A nanobody against a STAS domain protein

The surface this nanobody covers is a largely helical face of a STAS domain-containing protein from Alicyclobacillaceae. Aliphatic side chains and a methionine lie around a glycine, with charged residues alongside and a hydrophobic loop at one edge. All structures and effects on binding described here are computed, and none has been tested by experiment.

Target sequence: MSLSVQVTQASPQSAVVKVEGEVDIFTVDHLLAAIEKCNAKTIVLNCEGLVFIDSTGIGLLLRKMVELKEQGINVTFDSVPEPIDAILDEMGIYEILDELNGR

Starting nanobody: QVQLQESGGGLVQPGGSLRLSCAASGSGIRIILSGWYRQVPGKERELVATILGEDDAGFADSARGRFTISRGNAKNTVYLQMNNLKPEDTAVYYCWSLVKRGGISETWGQGTQVTVSS

Modelled complex:
Amino acid sequence: MSLSVQVTQASPQSAVVKVEGEVDIFTVDHLLAAIEKCNAKTIVLNCEGLVFIDSTGIGLLLRKMVELKEQGINVTFDSVPEPIDAILDEMGIYEILDELNGR
Amino acid sequence: QVQLQESGGGLVQPGGSLRLSCAASGSGIRIILSGWYRQVPGKERELVATILGEDDAGFADSARGRFTISRGNAKNTVYLQMNNLKPEDTAVYYCWSLVKRGGISETWGQGTQVTVSS
Repeated sequence: MSLSVQVTQASPQSAVVKVEGEVDIFTVDHLLAAIEKCNAKTIVLNCEGLVFIDSTGIGLLLRKMVELKEQGINVTFDSVPEPIDAILDEMGIYEILDELNGR
Repeated sequence: QVQLQESGGGLVQPGGSLRLSCAASGSGIRIILSGWYRQVPGKERELVATILGEDDAGFADSARGRFTISRGNAKNTVYLQMNNLKPEDTAVYYCWSLVKRGGISETWGQGTQVTVSS
């Protein structure tokens, strides 16, 4: 199982984290570390290359998003492939994200 | 103010079993995601198991095949069943949860000691 993560500073207040590969219990810490290193108030996860995510991977990512939100840092998903989008929807992740954002 | 209370820790011999409980207190609470971490003195906390929703469980390699995680229906309780315990499982076990009560927040328990020793 492998994961590739690339961080790009998109503006003084925003960063893009490009995610390629698989996010699970073995790889998610690599993604979390990259998110932690961003010096930004808005972090966009570009999921175009994401091919797999399981409940442990998404759970730990959600935990980090809650922690960062309390610090005024927003993390959002972008370019989610249809198979992954369906999995996240079935897991109820989008409902959780809506509630986190005050909707 | 959601509080998590761990219980079920104790002293057990190698090969034995323990069942840890993590109960969320308060009214109008829904547990969205829970997990168990453990910490050996001098080391960082490490993930043991997670459960998303009602039954989507994940396990660290050290726990896979020996531990199970489940939800209790009536009390917003999460259980960690630990079987075939080994001395290296000795640690303080902490539960944590993402909990919905109006909003979503994270909370941690205070920890329960598990000691596996002859």

Numbering runs sequentially along each chain and follows no antibody scheme. In the starting model, all three CDRs meet the target, as do framework residues Tyr37, Leu47, Asp61 and Trp108. Each mutant is built on and compared with the best design so far, called the reference, which at first is the starting nanobody.

1. We begin with R30N, under which predicted binding holds. Arg30 in CDR1 only grazes the target's Glu99, and asparagine finds no lasting partner. The opposite charges apparently contribute little at such a glancing contact, and the reference stays as it is.

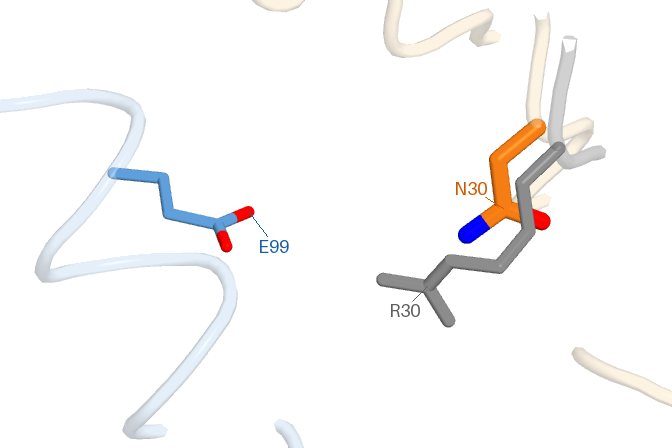
R30N near target Glu99, with the old side chain in gray, the new one in orange and the target residue in blue. Only one of the repeated predictions is pictured each time, with dashes for its possible hydrogen bonds; the discussion ignores those that don't recur across predictions.

2. Under R30K, modelled affinity holds steady. Lysine keeps the positive charge but makes no persistent contact with the target. Elsewhere, binder Tyr37 loses its hydrogen bond to target Arg63 at no evident cost. Arg30 is retained.

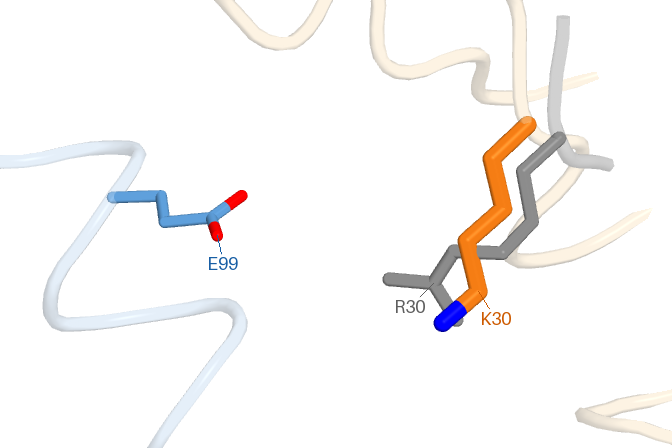
R30K, shown with target Glu99.

3. As I read the prediction, L33R is a large loss for binding. Leu33 in CDR1 rests against target Gly59, where the absence of a side chain exposes the helix backbone. The mutant cannot be placed reliably, so I can only infer that this spot has too little room for a long, charged residue. Leucine stays.

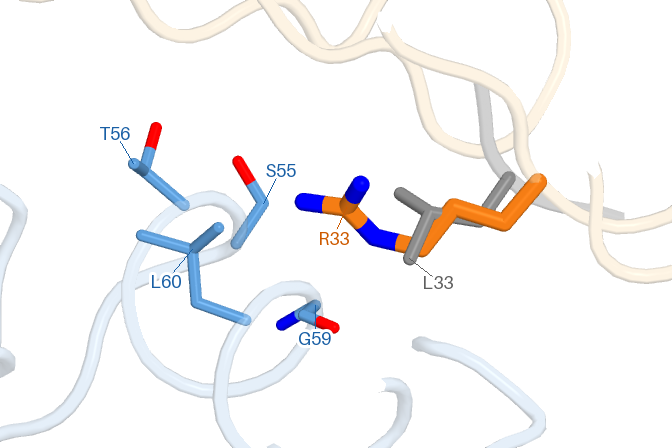
L33R beside target Ser55, Thr56, Gly59 and Leu60.

4. The binder bearing G58T is expected to stick less well than the reference. Gly58 in CDR2 just brushes target Thr56, and with threonine there is no dependable model of the complex. A branched side chain may crowd this edge or disturb a backbone shape that glycine allows. The replacement is dropped.

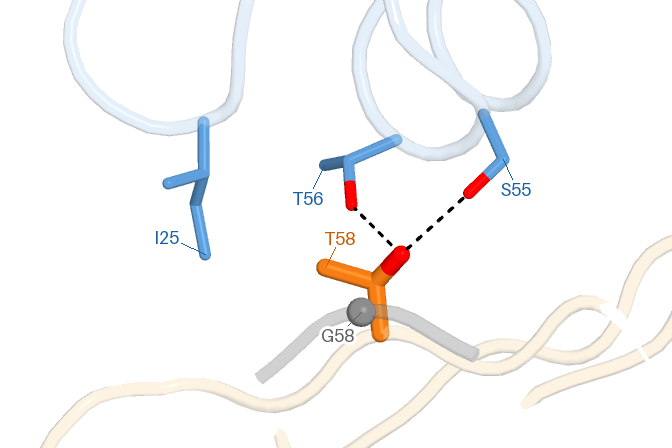
G58T with target Ile25, Ser55 and Thr56.

5. After L98I, the modelled interface is plausibly as stable as before. Leu98 in CDR3 lies against target Leu62 and Val66; isoleucine keeps both and adds Arg63. Binder Asp56 also meets target Met91, while binder Tyr37 loses its hydrogen bond. Either aliphatic isomer seems to suit this patch, and Leu98 remains.

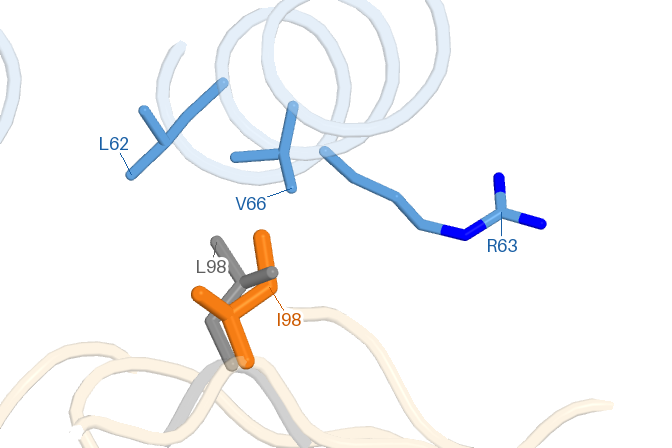
L98I against target Leu62, Arg63 and Val66.

6. Next comes A57P+I104L, and predicted binding worsens. In the reference, Ala57 in CDR2 skims target Ser55, and Ile104 in CDR3 sits against target Ile96 and Glu99. The mutant's placement is uncertain. Proline could strain CDR2, or leucine could fit less well than isoleucine, but the effects cannot be separated. Neither is kept.

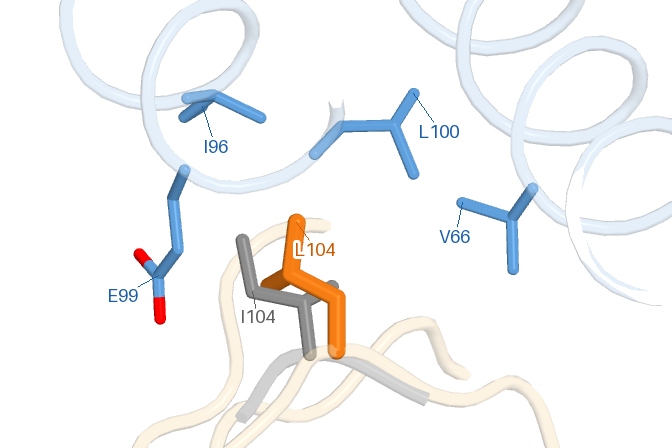
I104L with target Val66, Ile96, Glu99 and Leu100.

7. Under L52V+D56N, computed affinity is about level. Leu52 in CDR2 reaches target Ser55, Met91 and Ile93, whereas the shorter valine keeps only Ser55. Binder residue 56 trades a faint contact with Ser55 for packing against Met91, and target Leu62 passes from binder Leu98 to Leu33. The new contacts may offset the lost ones. The reference is unchanged.

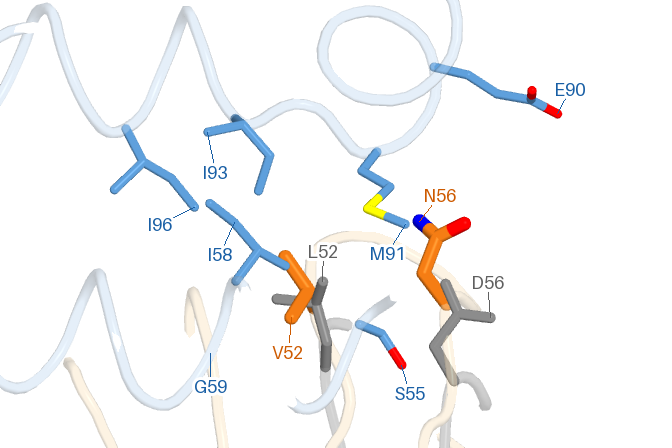
L52V+D56N among target residues including Ser55, Met91 and Ile93.

8. To my eye, T50H+G58S is a predicted loss for binding. Thr50 in CDR2 hydrogen-bonds to target Thr56, which binder Gly58 also brushes. The mutant has no trustworthy bound arrangement. Histidine may be too bulky to preserve that bond, but Gly58 has already fared poorly as threonine, so either replacement could be responsible. Both are discarded.

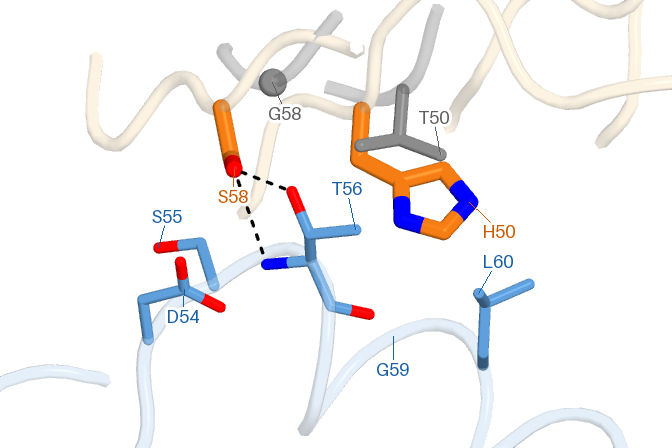
T50H+G58S with target Asp54, Ser55, Thr56, Gly59 and Leu60.

9. The binder bearing L52F+K100S is predicted to stick better than the reference. Phe52 keeps leucine's contacts with target Ser55, Met91 and Ile93 while offering a broader nonpolar face. In CDR3, Ser100 makes a hydrogen bond to target Glu99 in place of lysine's packing and salt bridge. Binder Asp56 gains a hydrogen bond to target Ser55, and binder Trp96 reaches target Leu60. Fuller packing is a reasonable explanation, though neither replacement is tested alone. This mutant becomes the reference.

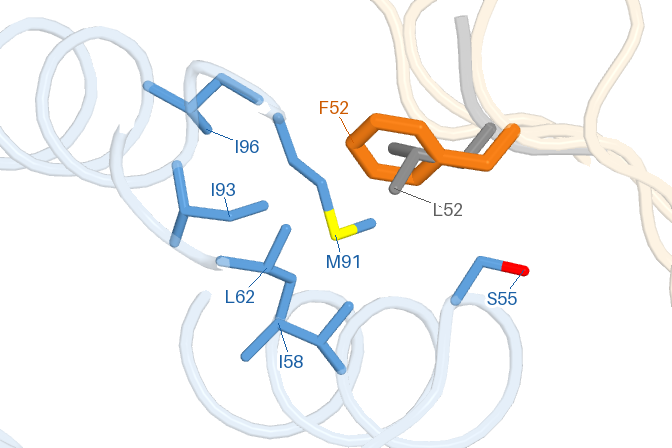
L52F amid target Ser55, Ile58, Leu62, Met91, Ile93 and Ile96.

10. After G28D+D56R, the modelled interface is plausibly more stable. Position 28 in CDR1 has no lasting target contact before or after. Arg56 stays against target Ser55, now with a backbone hydrogen bond, and extends to Met91, which could suit its long aliphatic stem. Binder Phe52 exchanges target Ser55 for Leu62. The visible changes centre on CDR2, but an indirect effect of Asp28 cannot be excluded. Both are carried forward.

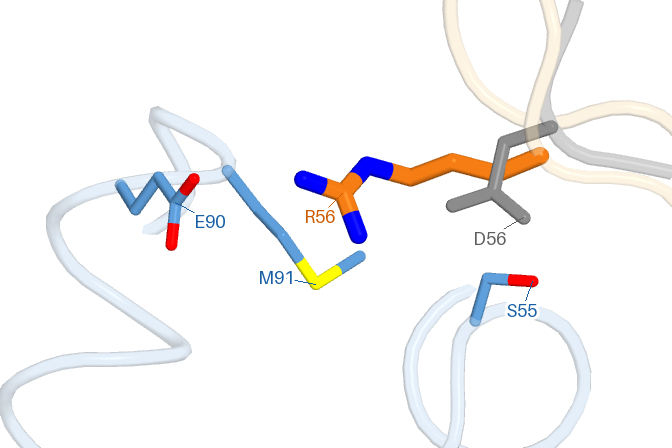
D56R beside target Ser55, Glu90 and Met91.

11. Here the replacement is I29V, and predicted binding holds. Neither side chain at this CDR1 position engages the target steadily, so removing one carbon presumably matters little. Binder Phe52 loses touch with target Leu62 without an apparent penalty. The reference keeps Ile29.

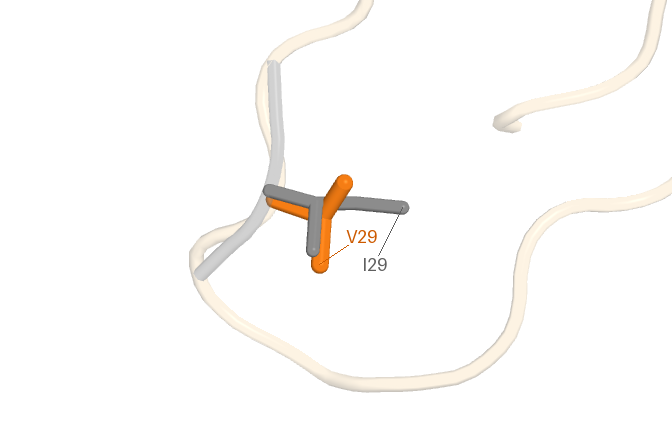
I29V, with no target residue near enough to be drawn.

12. Under F59M+I104A, computed affinity falls steeply. Residue 59 in CDR2 only grazes target Ile25, whether phenylalanine or methionine. Ile104, however, nestles against target Ile96, Glu99 and Leu100, while alanine makes just marginal contact with Val66 and Leu100. I suspect the lost hydrophobic packing, although F59M may also contribute. The pair is dropped.

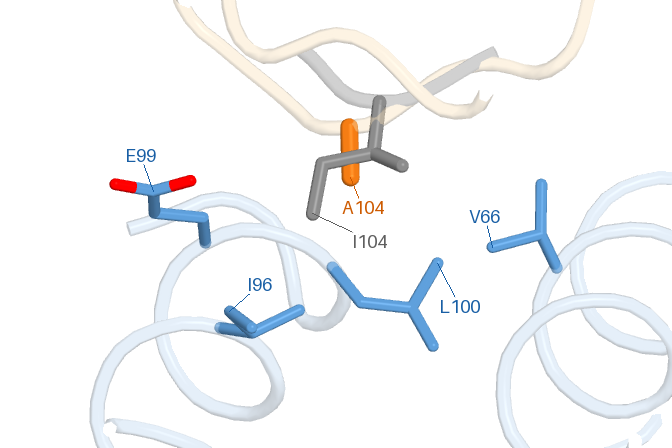
I104A with target Val66, Ile96, Glu99 and Leu100.

13. I read L98H+S100G as a large predicted loss. The reference has Leu98 against target Leu62 and Val66, and Ser100 hydrogen-bonded to target Glu99. Histidine brings a polar ring to a nonpolar patch, and glycine removes the hydroxyl and may loosen CDR3. Either could hurt, and the mutant's position on the target is too uncertain to say more. Neither is retained.

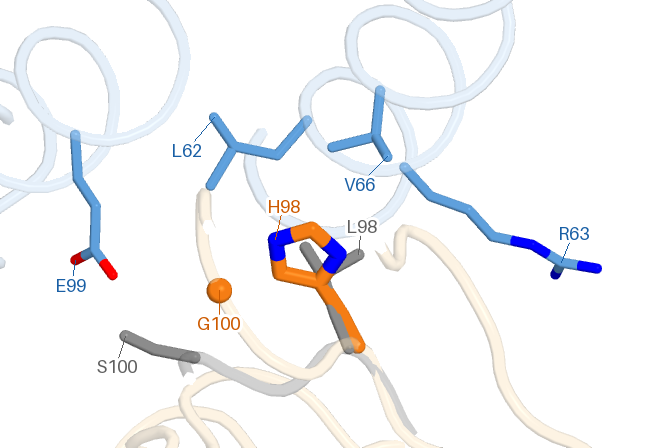
L98H+S100G laid onto the earlier design's pose, with target Leu62, Arg63, Val66 and Glu99.

14. The binder bearing L33V is expected to stick far better than the reference. Valine still covers target Gly59, while binder Thr50 now presses against target Thr56 and binder Phe52 reaches target Ile58. Target Arg63 loses its salt bridge with binder Glu106 and its contact with binder Trp108. A shorter side chain over the glycine probably lets CDR2 settle closer, which would also fit the poor result with arginine here. This is the new reference.

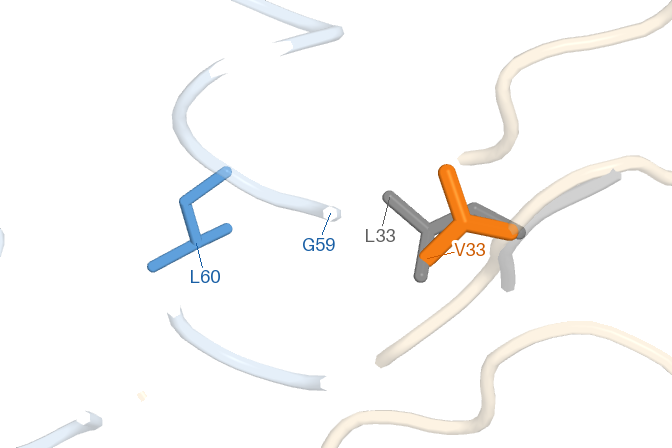
L33V opposite target Gly59 and Leu60.

15. After F52D, the interface is predicted to be far less stable. Phe52 spans target Ile58, Gly59, Leu62, Met91 and Ile93, and the aspartate mutant yields no convincing complex. It likely pays twice, losing the ring's packing and bringing a charge to a hydrophobic patch. Phenylalanine stays.

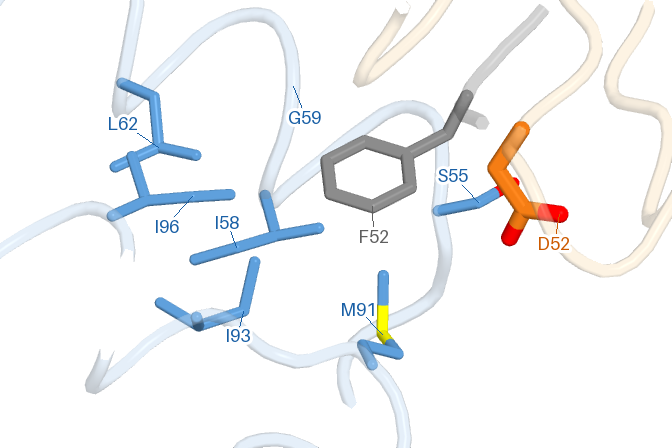
F52D among target residues including Ile58, Leu62, Met91 and Ile93.

16. With F52D+G103N, predicted binding worsens greatly. The ring at binder position 52 is again removed, this time along with a change at Gly103 in CDR3, which only skims target Glu99. No reliable placement emerges. F52D alone suffices for a loss this large, so we learn little about asparagine except that it offers no rescue. The reference stands.

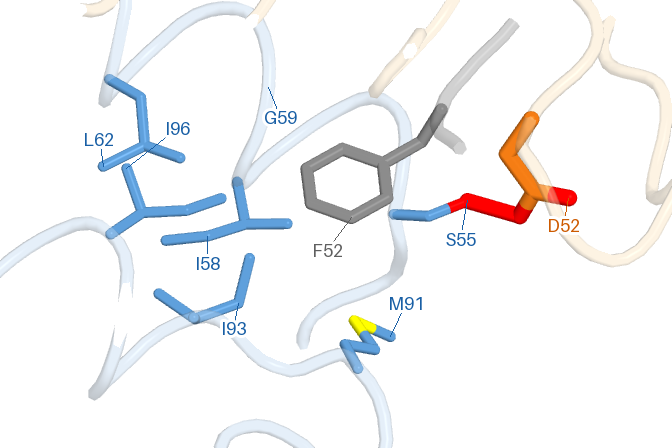
F52D with target Ser55, Ile58, Gly59, Leu62, Met91, Ile93 and Ile96.

17. Under R56V+G103N, modelled affinity goes down. Val56 still touches target Ser55 but lacks both the backbone hydrogen bond and arginine's reach to Met91. Asn103 loses glycine's faint contact with target Glu99. Binder Phe52 regains target Ser55 and binder Glu106 recovers its salt bridge to target Arg63, evidently without making up the difference. The losses at position 56 are a plausible cause, though Asn103 may share responsibility. Neither is kept.

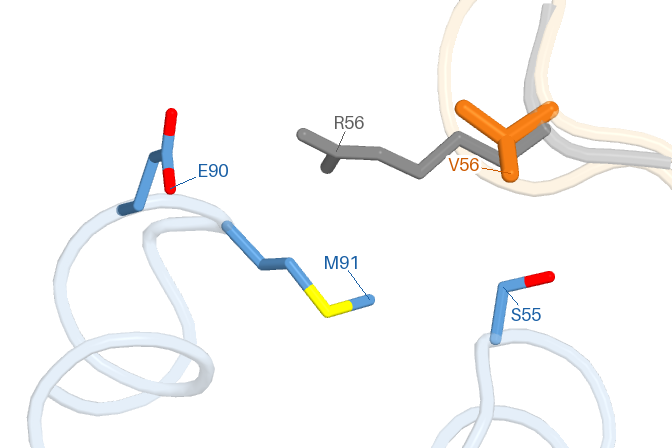
R56V beside target Ser55, Glu90 and Met91.

The best design is mutant 14, which carries G28D+L33V+L52F+D56R+K100S. It is predicted to bind far better than the starting nanobody, and its interface is modelled with confidence.

Final nanobody: QVQLQESGGGLVQPGGSLRLSCAASGSDIRIIVSGWYRQVPGKERELVATIFGEDRAGFADSARGRFTISRGNAKNTVYLQMNNLKPEDTAVYYCWSLVSRGGISETWGQGTQVTVSS

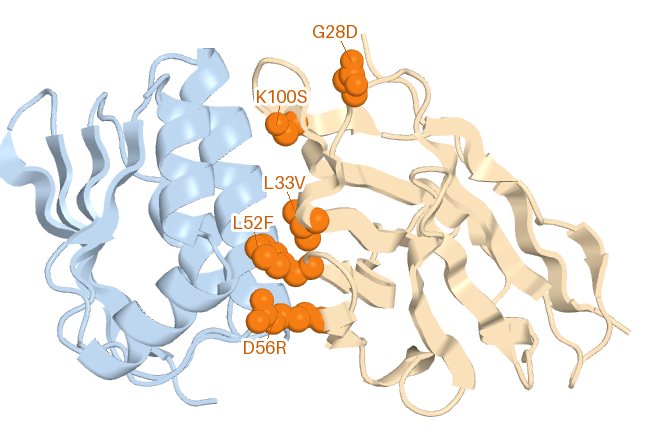
The final complex, with the target in pale blue, the binder in pale orange and the side chains that differ from the start as orange spheres.

What the predictions favor against this target is a close nonpolar fit around its Gly59. Binder position 33 does best with compact valine, the only replacement to bring a gain on its own. Position 52 suits a hydrophobic side chain, phenylalanine in the best design, facing target Ile58, Leu62, Met91 and Ile93. In CDR3, the models favor leucine or isoleucine at 98 against target Leu62 and Val66, and keeping isoleucine at 104 against target Ile96 and Leu100.

Polar contacts surround this core: binder Thr50 with target Thr56, binder Arg56 with target Ser55, and binder Ser100 with target Glu99, although the evidence for each comes from paired replacements. Binder Tyr37 and Trp96 engage target Arg63, and binder Leu47 and Asp61 cover the target loop at Ile25 and Phe26; these positions are never varied. Salt bridges seem less decisive, since two improvements each give one up. Binder Arg30 forms one with target Glu99 in the final model, yet is replaceable in the starting design.

The predictions argue most clearly against a long, charged residue at binder position 33, an acid at 52 and threonine in place of Gly58. More tentatively, they discourage histidine at 50 or 98 and trimming the side chains at 56 or 104.